Side-chain changes in a minibinder against growth inhibitor PemK

Target, PemK from Pseudomonadota: MKRGNIVTVVSNGDYGKPRPALIVQSDIFSQHPSVVVAPFTSVLTGASVFRYRMEPDDSNGLNCISEVMLDKLTAVPRHRLGNFCGSASKKDMQLVTQLMAVFLGIV

Starting binder, 93 residues: HPPTEESLSEEEEYERFLAALTVEQNEEMIRQFKKVLKFNKKQLALVIKGVKDGGATLNELKEAKKIVAHIKKVIATVKKLLKAKIKKDAAQQ

The site combined a target helix carrying Leu95, Leu99 and Val102 with a loop carrying Val49 and Phe50. Binder helices 2 and 3 covered much of this hydrophobic surface and its polar neighbours, Lys91 and Gln98, while helix 1 lay against target Phe50 and reached the basic Arg51 and Lys72. All structures and outcomes here came from computation, and none was measured. Each variant was built on and compared with the best design so far, called the parent sequence.

Predicted binding by the E63M/I67S variant trailed that of the parent sequence. On binder helix 3, Ile67 had packed against target Lys91, Gln94 and Leu95, while Glu63 only grazed Lys91. The variant could not be placed reliably. Serine probably gave up useful hydrophobic contact, but an acid near a lysine disappeared too, so neither change could be blamed alone.

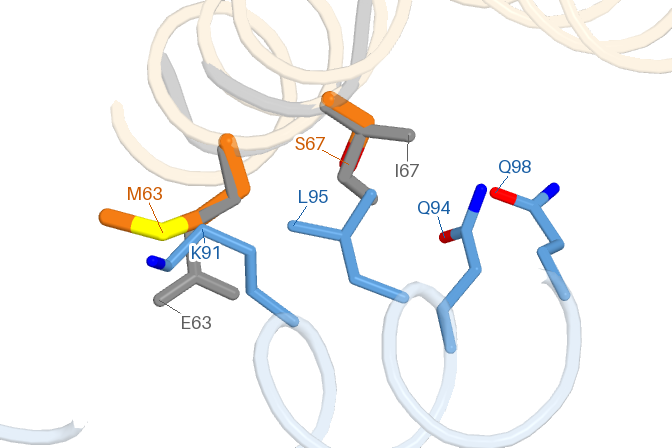
E63M/I67S beside target Lys91, Gln94, Leu95 and Gln98, with old side chains in gray, new ones in orange and target residues in blue. These views use one predicted model apiece and draw its polar contacts as dashes; the discussion ignores those that don't recur across predictions.

Computed affinity following I71R turned out far lower. Ile71, on binder helix 3, had rested on target Leu95, and with arginine no dependable pose emerged. The likely problem was a long, charged side chain on a hydrophobic surface, where little would repay it for shedding water.

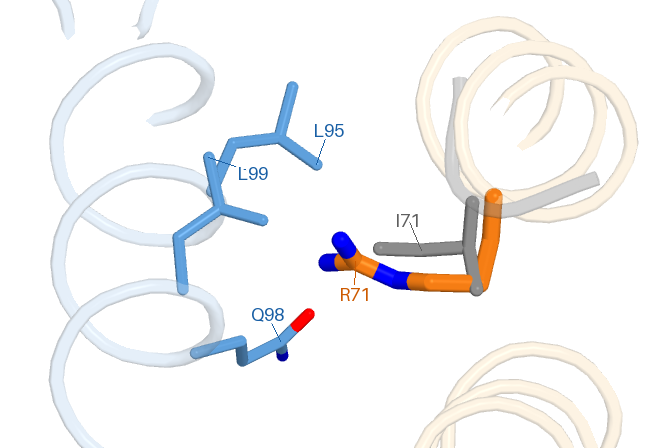
I71R laid onto the earlier design's pose, with target Leu95, Gln98 and Leu99.

For the S7V variant, binding was predicted to persist about unchanged. Neither serine nor valine at this position in binder helix 1 kept a steady contact with the target, so the added hydrophobicity apparently had nothing to act on. The parent sequence kept Ser7.

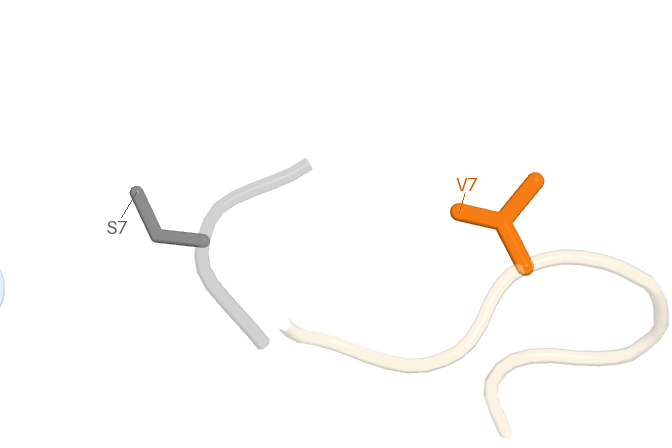
S7V, with the old binder laid onto the new pose and no target residue near enough to draw.

With the parent sequence as the baseline, E10D/H70D lowered predicted affinity. Binder Glu10, on helix 1, had formed salt bridges with target Arg51 and Lys72, and binder His70, on helix 3, had lain against target Tyr52 and Leu95. The variant's placement was uncertain. One change shortened an acid's reach and the other replaced a ring with a charge beside nonpolar groups, and this variant alone could not separate them.

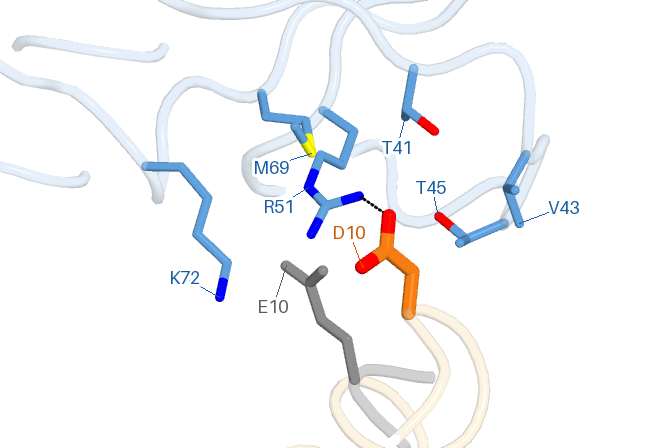
E10D among target Val43, Arg51, Met69 and Lys72.

The computed verdict on V36S was that binding worsened. Val36, on binder helix 2, had contacted target Gln98 and Val107, and the serine version found no convincing pose. A small hydroxyl side chain was presumably a poor substitute for valine's branched, nonpolar surface.

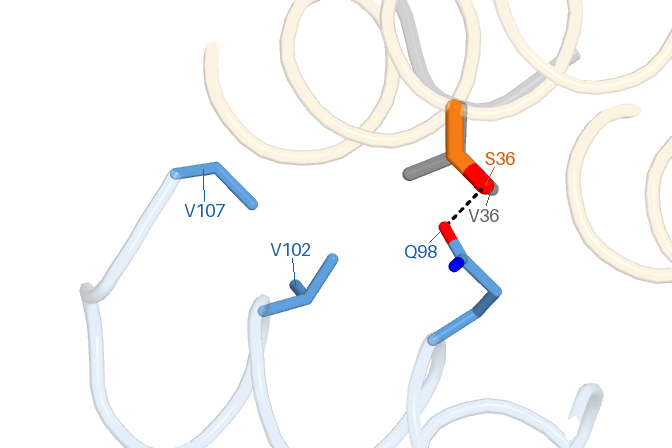
V36S with target Gln98, Val102 and Val107.

What E10D alone did to modelled binding was leave it about as it was. Binder Asp10 lost the salt bridges to target Arg51 and Lys72 and merely brushed the lysine, so those bridges seemed to be worth little in this parent sequence. That pointed to H70D as the likelier cause of the earlier pair's decline. Glu10 stayed in the binder.

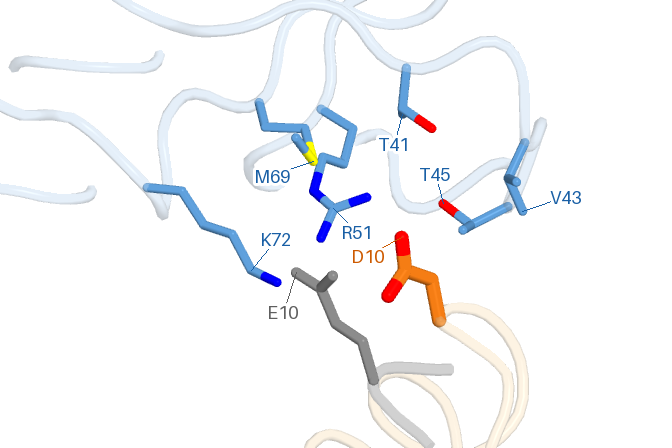
E10D with target Thr41, Thr45, Arg51 and Lys72.

Predicted binding by the F17Y/F33Y variant resembled that of the parent sequence. Binder Tyr17, on helix 1, still lay on target Phe50. Binder Tyr33, on helix 2, kept the contacts with target Val49, Leu99 and Val102 and added a hydrogen bond to the Val49 backbone, while binder Val74 lost touch with that valine. The new bond may only have repaid the cost of taking a hydroxyl out of water. Neither change was kept.

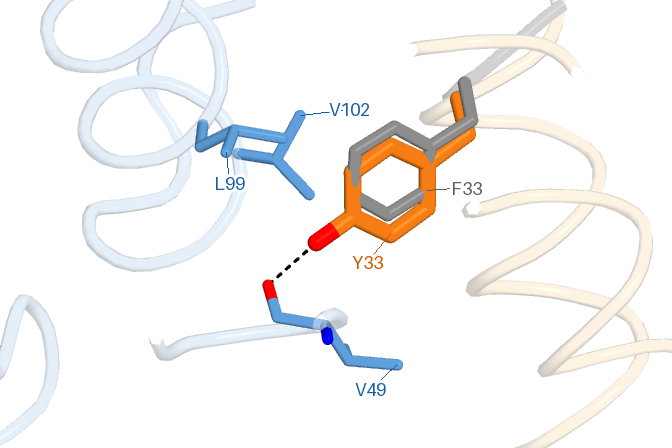
F33Y against target Val49, Leu99 and Val102.

Affinity following F33Y/I67W came out lower in the prediction, with no trustworthy pose. Since F33Y had just been tolerated, suspicion fell on tryptophan, which may have been too bulky for the space binder Ile67 occupied against target Lys91, Gln94 and Leu95. Both a smaller and a larger residue there had now accompanied a decline, although neither was tested alone.

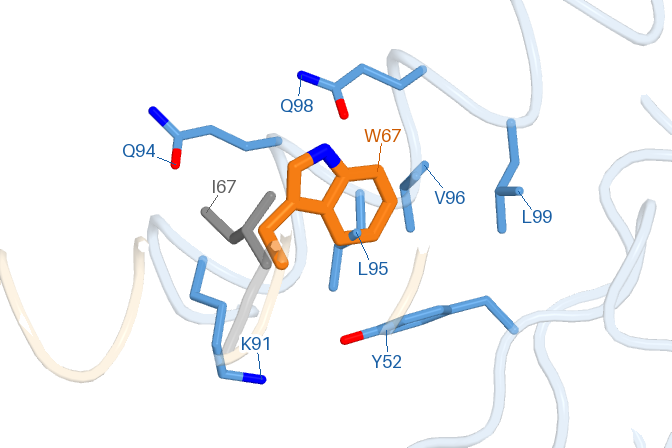
I67W laid onto the earlier design's pose, with target Tyr52, Lys91, Gln94 and Leu95.

For the F33L variant, binding was expected to stay much the same. Binder Leu33 only skimmed target Val49, Leu99 and Val102, which phenylalanine had packed against. The contacts did not explain why looser packing cost so little, but an aromatic ring seemed dispensable here. The parent sequence retained Phe33.

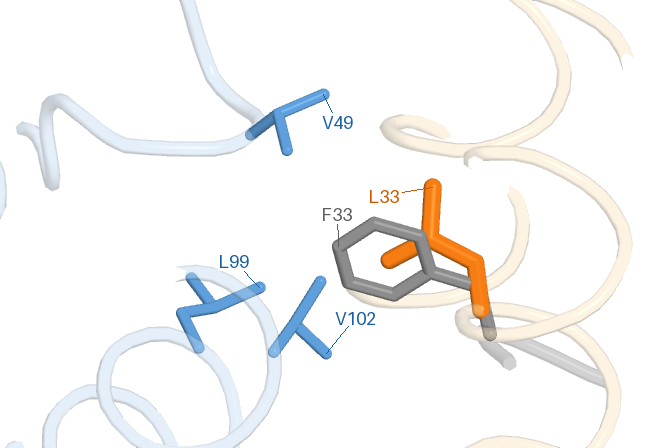
F33L with target Val49, Leu99 and Val102.

Relative to the parent sequence, Y14F/M29L raised predicted affinity greatly. On binder helix 1, Tyr14 had contacted target Phe50, whereas Phe14 nestled against Ser48, Phe50, Arg51 and Asp71 of the target. On helix 2, Met29 had hardly reached target Val49, whereas Leu29 settled on target Phe50.

The neighbours adjusted too. Binder Glu10 traded its salt bridge with target Arg51 for one with Arg19 and gained contact with target Met69, binder Glu13 paired with target Lys72, and binder Phe17 left target Phe50. Removing the hydroxyl may have let helix 1 seat differently, though this variant could not divide the credit. It became the parent sequence.

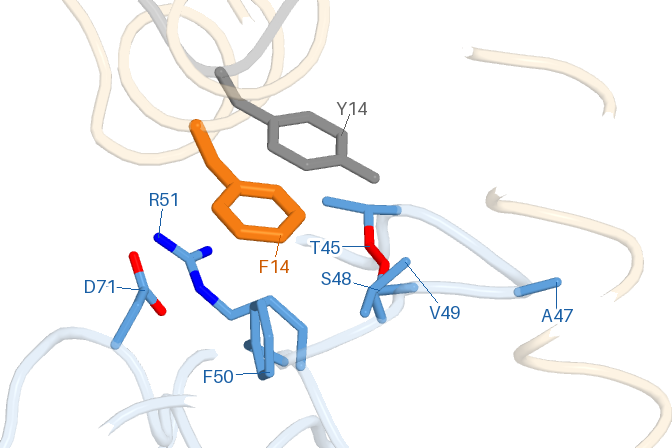
Y14F among target Ser48, Phe50, Arg51 and Asp71.

The predicted verdict on L29S was much weaker binding. Binder Leu29 had covered part of target Phe50, and the variant had no well-defined pose. Serine was probably too short and polar to shield that ring, suggesting that the position needed a sizeable hydrophobic side chain.

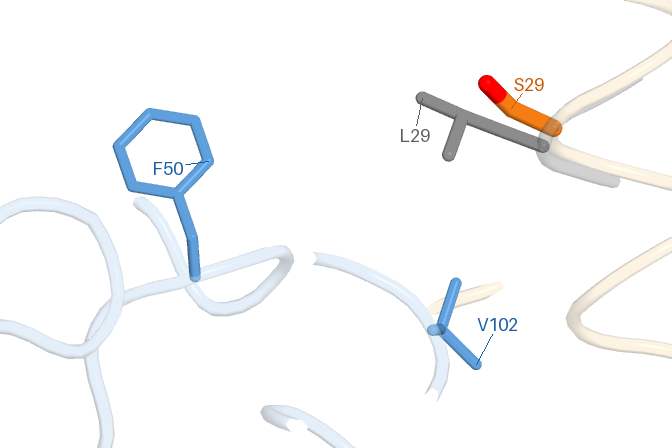
L29S with target Phe50 and Val102.

What E63D did to computed binding was strengthen it. Binder Glu63 had made only glancing contact with target Lys91, while Asp63 packed against it. The shorter side chain may have fitted better while keeping a negative charge near the lysine, although no salt bridge was seen. E63D was carried forward.

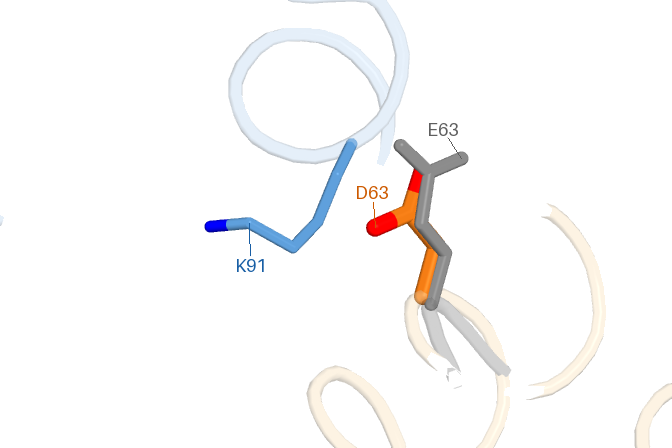
E63D beside target Lys91.

Predicted binding by the V36A/N40E variant fell far behind that of the parent sequence. On binder helix 2, Val36 had touched target Gln98 and Val107, and binder Asn40 had hydrogen-bonded to the same glutamine. No reliable arrangement was found for the variant. Lost packing from the smaller alanine would fit the V36S result, but the longer, charged glutamate could also have contributed.

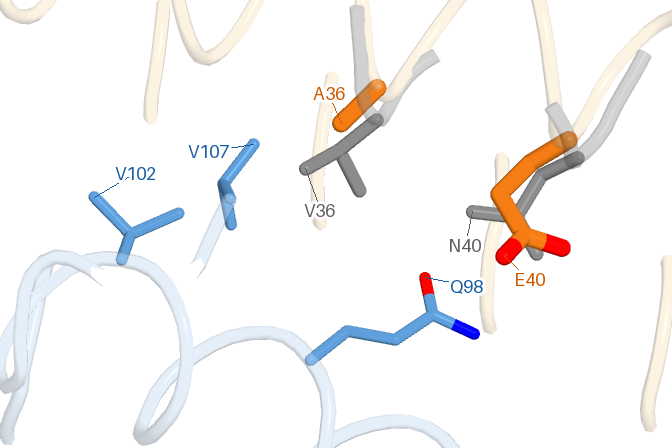
V36A/N40E laid onto the earlier design's pose, with target Gln98, Val102 and Val107.

Modelled affinity following K35Y turned out lower. On binder helix 2, tyrosine contacted target Val107 as lysine had, but binder Leu29 lost its hold on target Phe50. That indirect loss may explain the decline. Val107 also ended the target chain, so a positive charge near its terminal carboxylate may have been useful.

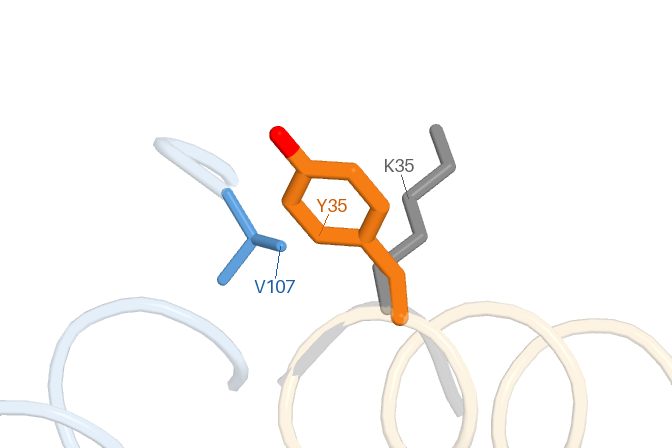
K35Y beside target Val107.

For the N40D/I71K variant, binding was predicted to deteriorate sharply. Binder Asp40 preserved the hydrogen bond to target Gln98, while binder Lys71 gave up isoleucine's contact with target Leu95 to lie against Gln98 and hydrogen-bond with it. Farther away, binder Glu10 returned to target Arg51 from Arg19 and Met69, and binder Glu11 lost target Val43. As with I71R, a charge in place of hydrophobic packing was a plausible cause, though N40D could not be cleared.

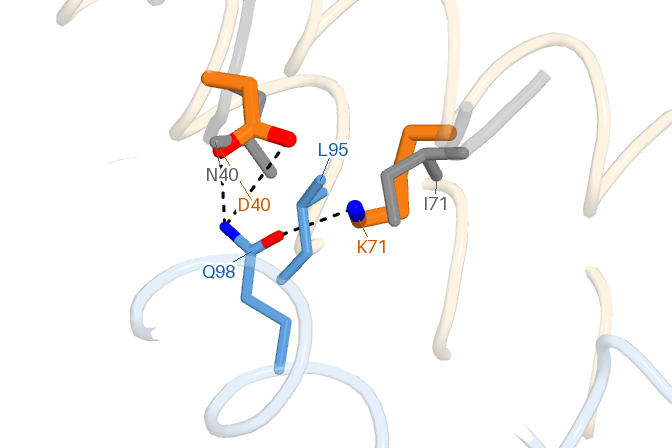
N40D/I71K with target Leu95 and Gln98.

Against the parent sequence, the reversion F14Y lowered computed affinity a great deal. Binder Tyr14 stayed on target Phe50 and Arg51 and formed hydrogen bonds to Arg51 and Asp71, but lost phenylalanine's contact with target Thr45. Binder Glu10 swung from target Arg19 and Met69 back to Arg51, and the bridge from binder Glu13 to target Lys72 broke.

This isolated the hydroxyl, since binder Leu29 was still present. It apparently held helix 1 in a less favorable arrangement, a reminder that a new hydrogen bond can cost more in surrounding contacts than it earns.

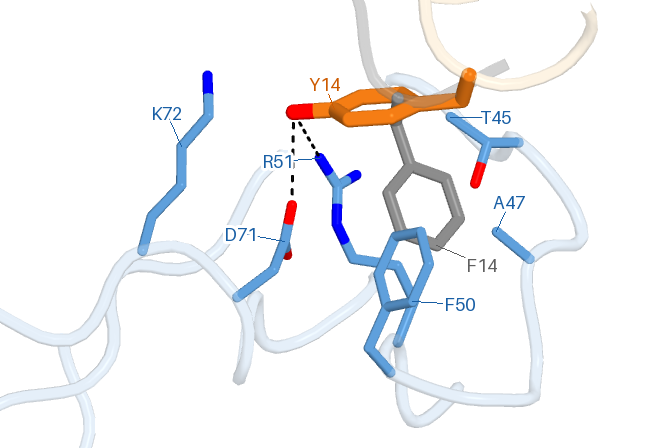
F14Y among target Thr45, Phe50, Arg51, Asp71 and Lys72.

The verdict on N40T/T77F was that predicted binding worsened. Binder Thr40 scarcely reached target Gln98, losing asparagine's hydrogen bond. On binder helix 3, Phe77 kept threonine's contact with target Val49 and added Ala47, and binder Phe14 and Val74 also gained contacts on that loop. The lost bond may have outweighed the extra packing, or the large ring may itself have been unhelpful.

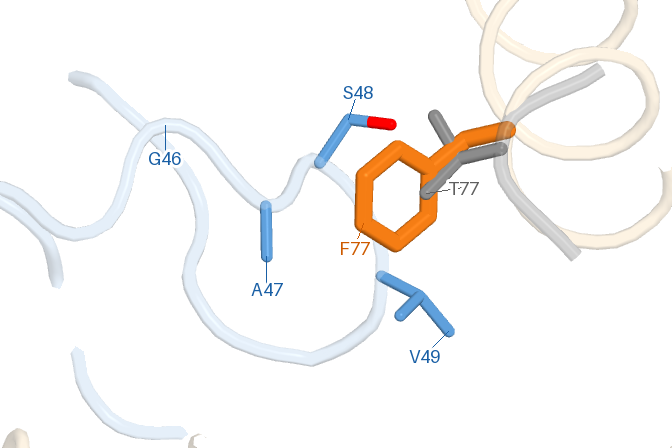
T77F beside target Gly46, Ala47, Ser48 and Val49.

The effect of E11K/Q32K on modelled binding was to strengthen it. On binder helix 1, Lys11 kept glutamate's contact with target Val43 and extended to Thr45. On helix 2, Gln32 had only brushed target Val102 and Val107, whereas Lys32 packed against both and hydrogen-bonded to the Val107 backbone. Binder Ser7 also gained target Val43, while binder Val36 lost target Val107.

Lysine offers a long nonpolar stem with a charged tip, which plausibly suited these valines and the nearby end of the target chain. Neither change was tested alone, and both entered the parent sequence.

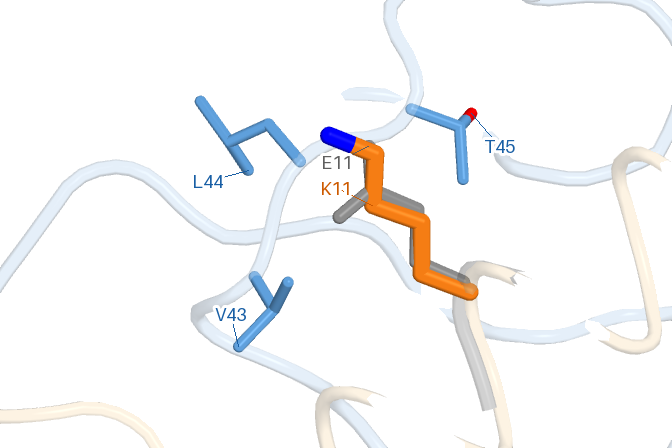
E11K with target Val43, Leu44 and Thr45.

Predicted binding by the E10D/F14Y variant trailed that of the parent sequence by a wide margin. Binder Glu10 had bridged to target Arg19 and Lys72, touched Met69 and made a backbone hydrogen bond with Arg51, but aspartate managed only a faint contact with Lys72. Binder Tyr14 kept only target Phe50, and binder Glu13 lost its salt bridge. F14Y alone had already caused a large drop, so the cost of the shorter acid remained unknown.

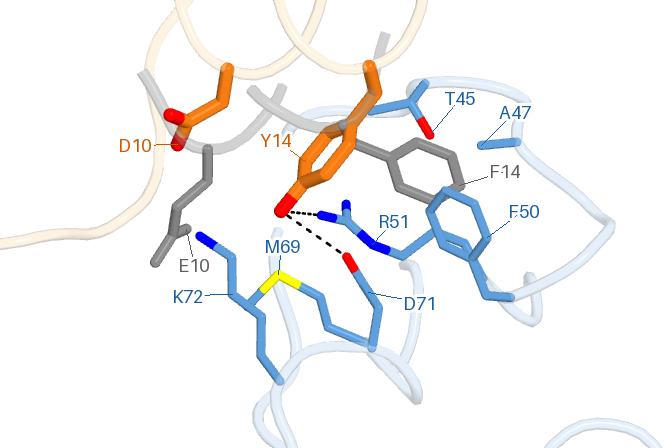
E10D/F14Y among target Phe50, Arg51, Met69, Asp71 and Lys72.

The best design overall carried E11K/Y14F/M29L/Q32K/E63D and was predicted to bind far better than the start.

Its sequence: HPPTEESLSEKEEFERFLAALTVEQNEELIRKFKKVLKFNKKQLALVIKGVKDGGATLNELKDAKKIVAHIKKVIATVKKLLKAKIKKDAAQQ

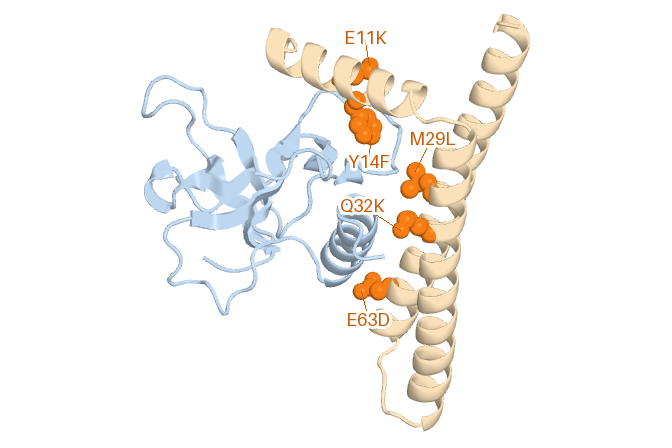
The whole final complex, with the target in pale blue, the binder in pale orange and side chains that differ from the start as orange spheres.

What the predictions favored most clearly was nonpolar packing around target Phe50, from phenylalanine at binder position 14 and leucine at 29. Along the target helix, they favored keeping binder Ile67, His70 and Ile71 over target Leu95, and binder Val36 and Asn40 at target Gln98, although the evidence for positions 40, 67 and 70 came only from paired changes. Binder position 33 was more forgiving, accepting leucine or, alongside F17Y, tyrosine.

Around that core, the predictions favored aspartate at binder position 63 beside target Lys91, lysines at 11 and 32 taken together, and lysine over tyrosine at 35. Binder Glu10 and Glu13 supplied the salt bridges, though their own worth was not established. The things to avoid in the binder were a hydroxyl on the ring at 14, small side chains at 29 or 36, and a positive charge at 71.